Engineer: The target is a DUF7455 domain-containing protein from Actinomycetes, possibly a single domain of it, and the binder is an antibody Fv.

Target sequence: MNSTLTPPPETVAPPAADERCDRCNAAGKLRITLVSGSELVFCGHHANKYAEDLVKITERFATEPDFSWRGADLMAN

Starting binder: VH: QVQLVQSGAEVKKPGASVKVSCKASGYTNNAYAMHWVRQAPGQGLEWMGRIDDVLNEIKYAPRLQDRVTMTRDTSTSTVYMELSSLRSEDTAVYYCAREILFIAPPEFYWGQGTTVTVSS VL: DVVMTQSPLSLPVTLGQPASISCKSSQSVVDSYGDNELNWFQQRPGQSPRRLIYEASSRASGVPDRFSGSGSGTDFTLKISRVEAEDVGVYYCMQDDQDPWTFGQGTRLEIK

Where is the site?

Analyst: It spans the target's helical residues from His45 to Ile57, plus Arg70, strand residues Leu40 and Phe42, and loop residues Asp22 and Arg23. Binder residues carry HC or LC for heavy or light chain, numbered sequentially along each chain. All structures and binding effects here are computed estimates, plausible but unmeasured.

Engineer: With the starting design as the baseline, what do HC F102D and LC Y33Q do together?

Analyst: They are expected to reduce affinity sharply. In the baseline, HC Phe102 in CDR-H3 nestles among Phe42, Tyr50, Asp53, Leu54 and Ile57. LC Tyr33 in CDR-L1 lies against Asn48 and Lys49, hydrogen bonding to Arg70 and the Asn48 backbone. The candidate has no reliable pose. Placing a charge in a largely hydrophobic patch is a likely cost, but the mutations' effects cannot be separated.

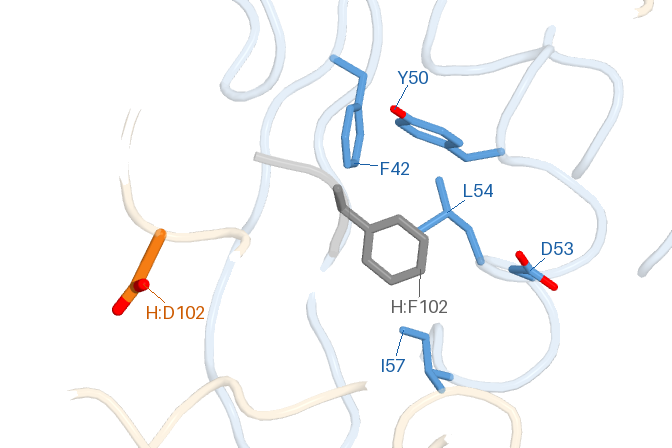
HC F102D is overlaid on the earlier pose, with the old side chain gray, the new one orange, and target Phe42, Tyr50, Asp53, Leu54 and Ile57 blue. Throughout, dashed lines are the polar contacts of just the one model drawn; the text counts only contacts that most of the models share.

Engineer: What about LC D35Q?

Analyst: The predicted effect is strongly negative. LC Asp35 in CDR-L1 makes a hydrogen bond to His45 and a salt bridge to Lys49. With glutamine, the binder cannot be placed confidently, suggesting that aspartate's charge, short reach or both matter.

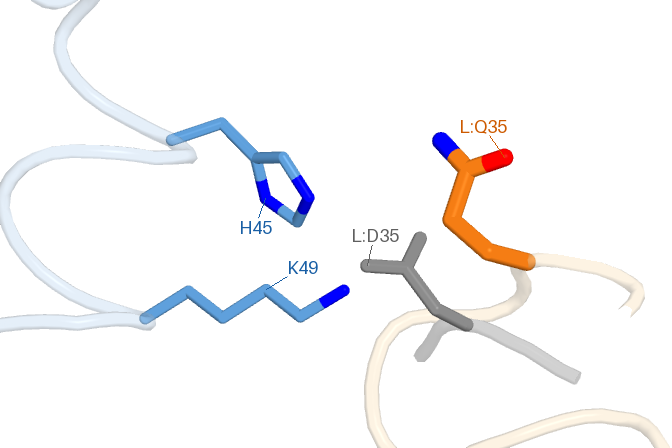
LC D35Q is shown with target His45 and Lys49.

Engineer: And HC L55V?

Analyst: It is predicted to be tolerated, without gain, so the baseline stays. HC Leu55 in CDR-H2 touches Asp53 and Lys56, while the shorter valine reaches only Lys56. This contact with Asp53 seems dispensable.

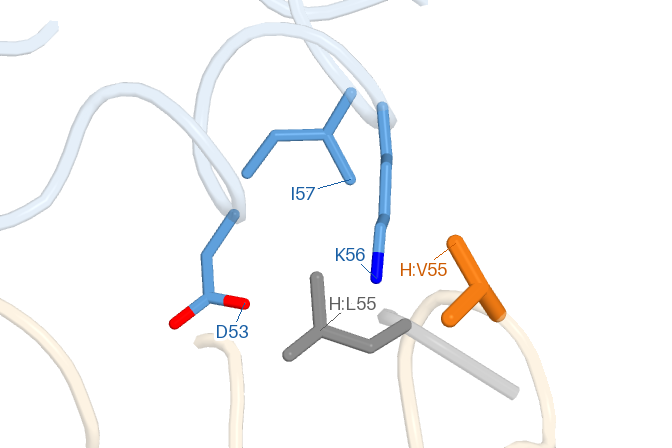
HC L55V is shown with target Asp53, Lys56 and Ile57.

Engineer: How does HC A31L fare?

Analyst: It is expected to enhance affinity and joins the baseline. Alanine at this CDR-H1 position makes no consistent contact, whereas leucine grazes target Leu34 and Ile57. Extra hydrophobic coverage may help, though the contacts are light.

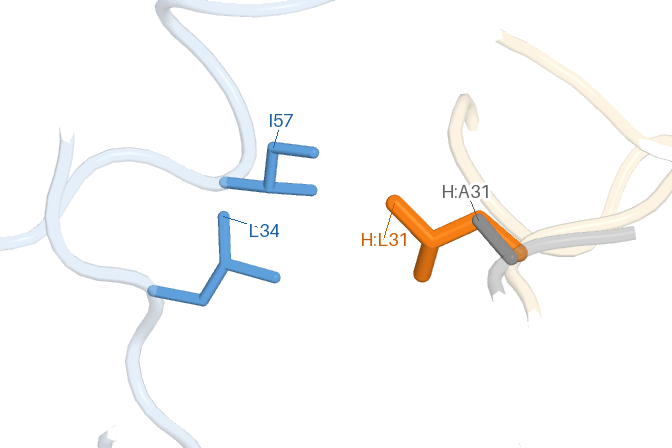
HC A31L is shown with target Leu34 and Ile57.

Engineer: What happens with LC D31Q plus LC E55Y?

Analyst: The pair is predicted to destabilize the complex. LC Asp31 in CDR-L1 forms a salt bridge with Lys49, and LC Glu55 in CDR-L2 bridges both Arg23 and Lys49. Glutamine merely rests against Lys49, while tyrosine hydrogen bonds to Lys49 and Tyr50. Elsewhere, HC Leu31 gains contact with Leu40 and HC Ile103 a backbone hydrogen bond to Arg23, but LC Tyr33 loses its bond to Asn48. The additions apparently cannot repay the lost charge pairing.

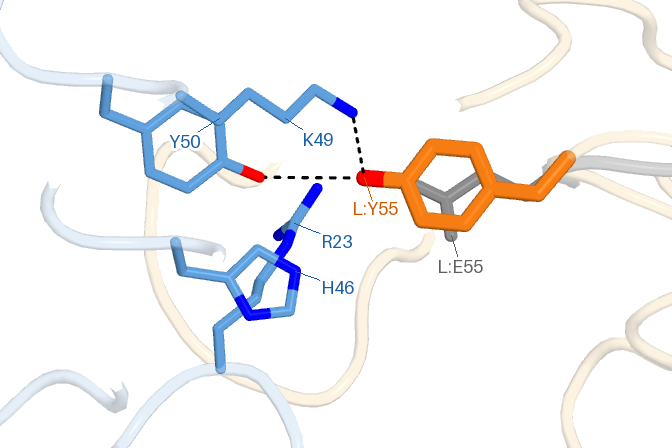
LC E55Y is shown with target Arg23, His46, Lys49 and Tyr50.

Engineer: What does HC F102W do?

Analyst: Predicted affinity is about unchanged, so phenylalanine stays. Tryptophan keeps the contacts with Phe42, Tyr50, Asp53 and Leu54 and adds Ile57, while HC Leu31 reaches Leu40. The patch seems to accept a larger aromatic ring without rewarding it.

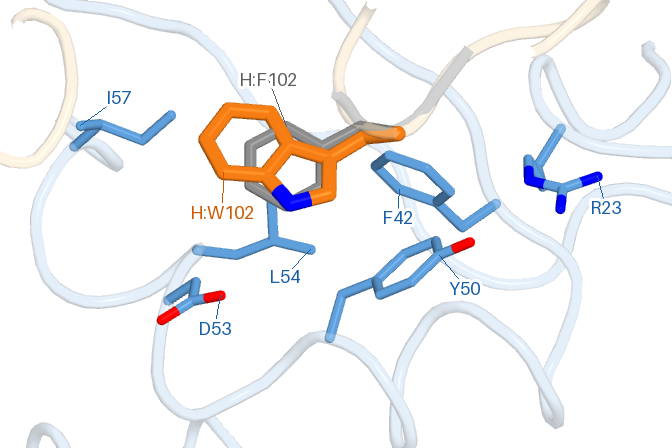
HC F102W is shown with target Arg23, Phe42, Tyr50, Asp53, Leu54 and Ile57.

Engineer: How about HC I103V with LC E55R?

Analyst: This candidate is predicted to be severely damaging. HC Ile103 in CDR-H3 only brushes Asp22, Arg23 and Leu40, and valine makes a backbone hydrogen bond to Arg23. LC Arg55 hydrogen bonds to His46, but gives up glutamate's salt bridges and puts positive charge beside Arg23. That reversal is the likelier cause, although it is not isolated.

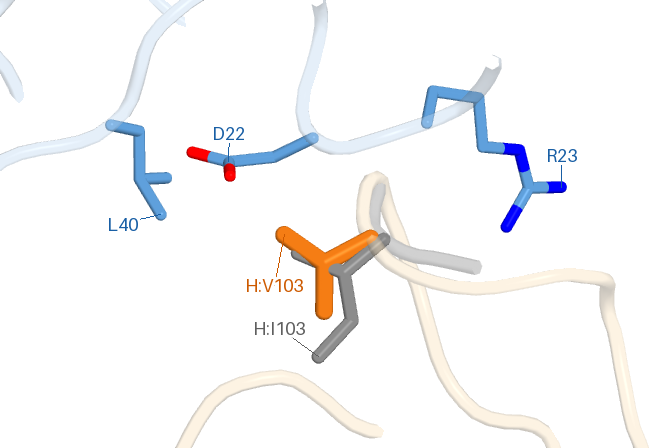
HC I103V is shown with target Asp22, Arg23 and Leu40.

Engineer: And HC L31D with LC Y54R?

Analyst: They are expected to reduce affinity greatly. Aspartate loses HC Leu31's light hydrophobic contacts. Framework residue LC Tyr54 skims Arg23, whereas arginine presses against it and hydrogen bonds to the Asp22 and Arg23 backbone. The pose shifts: HC Glu99 gains a salt bridge to Arg23, but LC Arg51 also ends up near Arg23, and HC Ala104 loses its hold on that loop. Charge repulsion and lost packing may both contribute.

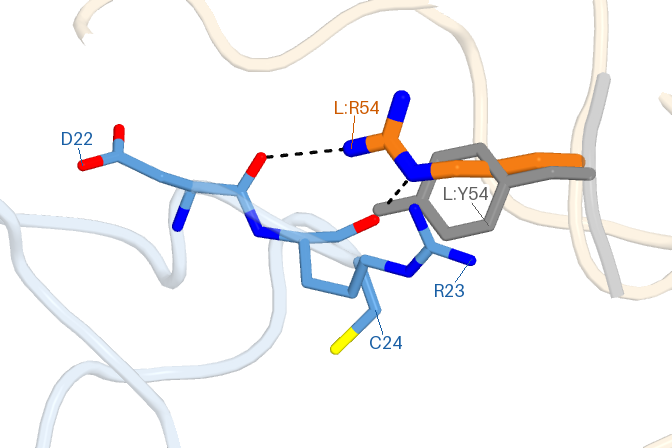
LC Y54R is shown with target Asp22, Arg23 and Cys24, the old binder overlaid on the new pose.

Engineer: What about HC I103D?

Analyst: The predicted effect is negative. Aspartate still brushes Asp22 and Arg23 but no longer Leu40, and HC Phe102 loses contact with Asp53. A carboxylate may be poorly suited between acidic Asp22 and hydrophobic Leu40.

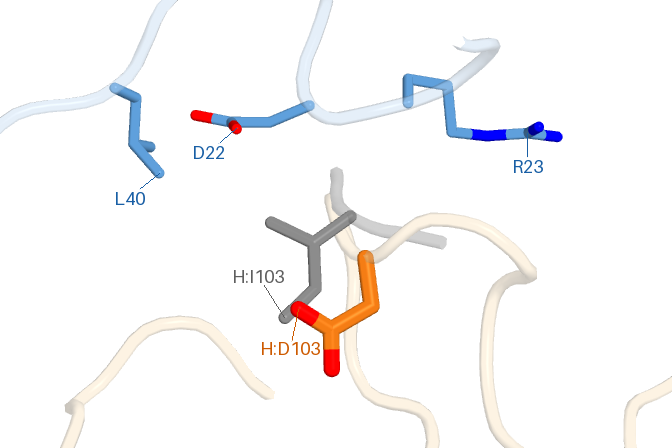
HC I103D is shown with target Asp22, Arg23 and Leu40.

Engineer: And HC A104D?

Analyst: It is predicted to destabilize the complex. HC Ala104 in CDR-H3 sits against Arg23 and shares a backbone-to-backbone hydrogen bond with Asp22. Aspartate keeps the Arg23 contact but loses that bond, perhaps because its size or charge displaces the backbone.

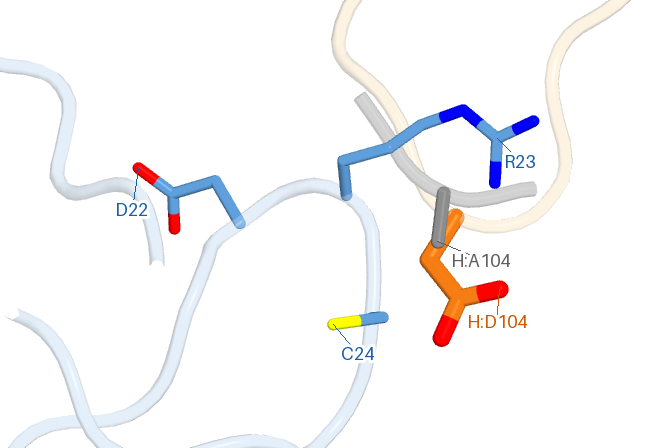
HC A104D is shown with target Asp22, Arg23 and Cys24.

Engineer: What comes of HC D52I plus HC P106L?

Analyst: The pair is predicted to be advantageous, and both enter the baseline. Neither aspartate nor isoleucine at HC position 52, in CDR-H2, touches the target consistently. In CDR-H3, leucine lies against Arg23 as proline does, and HC Ile103 now settles against Leu40. The loop may sit better, but neither mutation can take the credit alone.

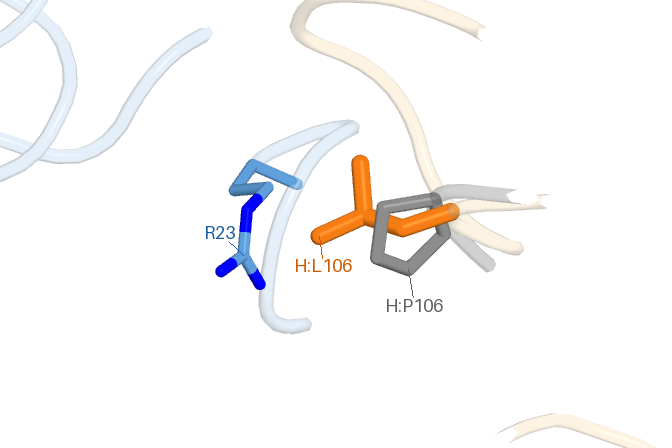
HC P106L is shown with target Arg23.

Engineer: How does LC V30E fare?

Analyst: The predicted effect is neutral, and valine stays. Neither side chain at this CDR-L1 position makes a lasting target contact.

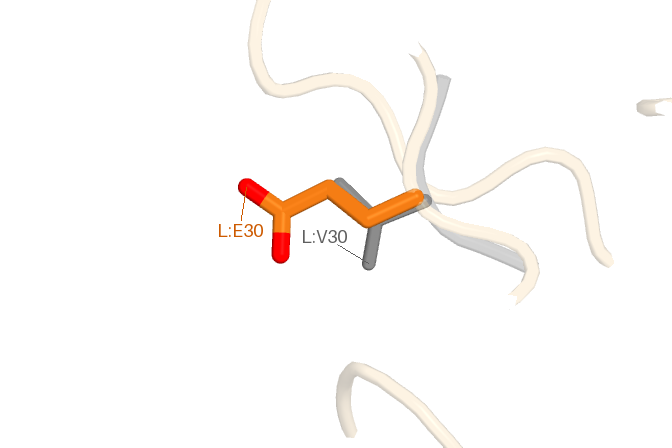
LC V30E is shown with no target residue near enough to draw.

Engineer: What about LC D31S?

Analyst: It is predicted to be tolerated, leaving the baseline as it is. Serine gives up the salt bridge to Lys49 and makes no steady contact instead. LC Asp35, LC Glu37 and LC Glu55 also pair with Lys49, which may make LC Asp31 redundant.

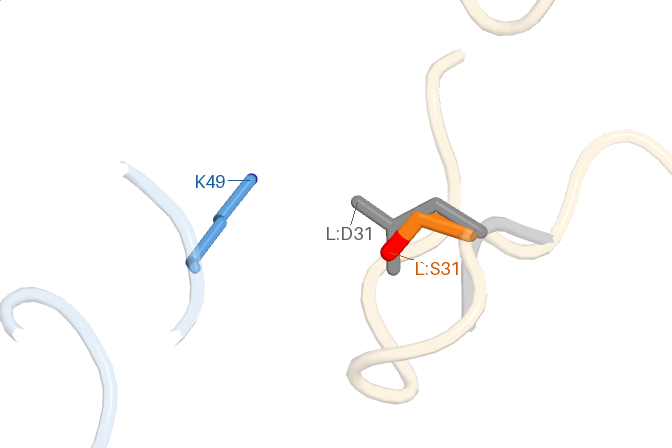
LC D31S is shown with target Lys49.

Engineer: And HC I100Q?

Analyst: This mutation is expected to enhance affinity and is carried into the baseline. Neither isoleucine nor glutamine at this CDR-H3 position steadily touches the target, so the contacts do not explain the gain.

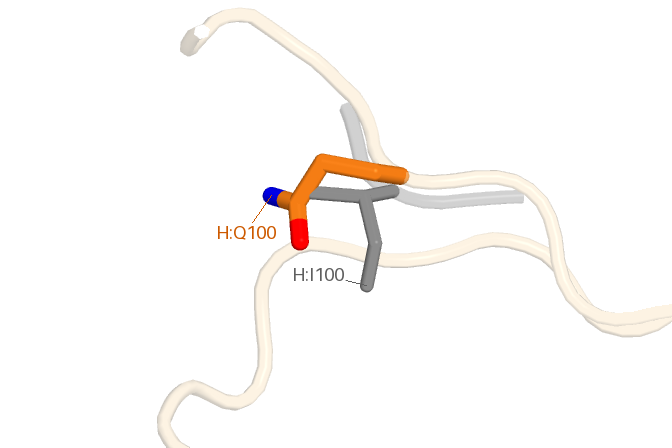
HC I100Q is shown with no target residue near enough to draw.

Engineer: What does LC Y33V do?

Analyst: Little change in affinity is expected, so tyrosine remains. Valine loses the hydrogen bonds to Asn48 and Arg70 but lies against His45, Asn48 and Lys49, while LC Asp35 shifts its packing from Lys49 to His45. Nonpolar contact seems sufficient here.

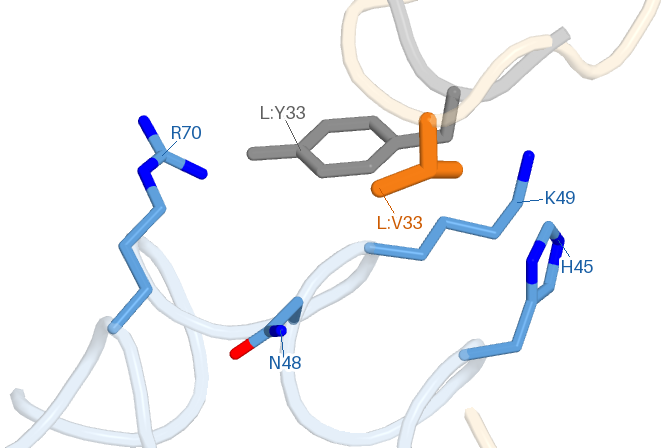
LC Y33V is shown with target His45, Asn48, Lys49 and Arg70.

Engineer: How about HC I103T?

Analyst: It is predicted to be tolerated, with no advantage, so isoleucine stays. Both side chains are beta-branched and contact Asp22 and Leu40, suggesting that an uncharged polar group fits where aspartate does not.

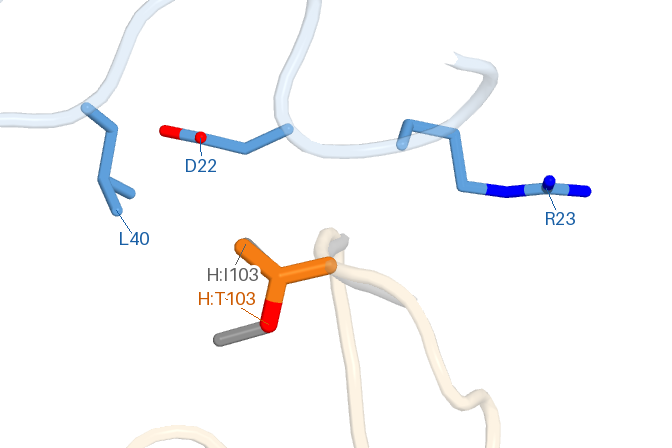
HC I103T is shown with target Asp22, Arg23 and Leu40.

Engineer: Which candidate is best overall?

Analyst: The one carrying HC A31L, D52I, I100Q and P106L. Its modelled interface is confident, and its predicted affinity is far better than the starting design's.

Its sequence: VH: QVQLVQSGAEVKKPGASVKVSCKASGYTNNLYAMHWVRQAPGQGLEWMGRIIDVLNEIKYAPRLQDRVTMTRDTSTSTVYMELSSLRSEDTAVYYCAREQLFIAPLEFYWGQGTTVTVSS VL: DVVMTQSPLSLPVTLGQPASISCKSSQSVVDSYGDNELNWFQQRPGQSPRRLIYEASSRASGVPDRFSGSGSGTDFTLKISRVEAEDVGVYYCMQDDQDPWTFGQGTRLEIK

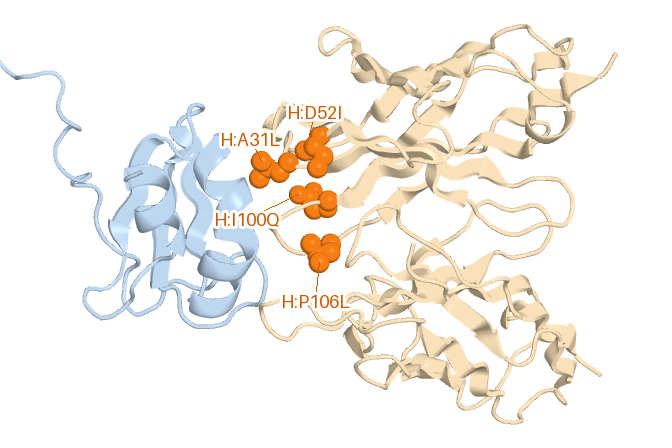
The whole final complex is shown with the target pale blue, the binder pale orange, and side chains that differ from the start as orange spheres.

Engineer: What does this target want from a binder?

Analyst: The predictions favor acidic light-chain residues facing Lys49 and Arg23, especially LC Asp35 and probably LC Glu55. They favor an aromatic ring at HC 102 against the Phe42, Tyr50 and Leu54 patch, an uncharged residue at HC 103, and alanine over aspartate at HC 104, preserving the backbone bond to Asp22. HC Leu31, HC Gln100 and the combination of HC Ile52 and HC Leu106 are expected to help, while LC 30, LC 31, LC 33 and HC 55 allow some variation. The predictions argue against aspartate at HC 103 or 104 and, on the evidence of paired mutations only, against aspartate at HC 102 or arginine beside the target's Arg23.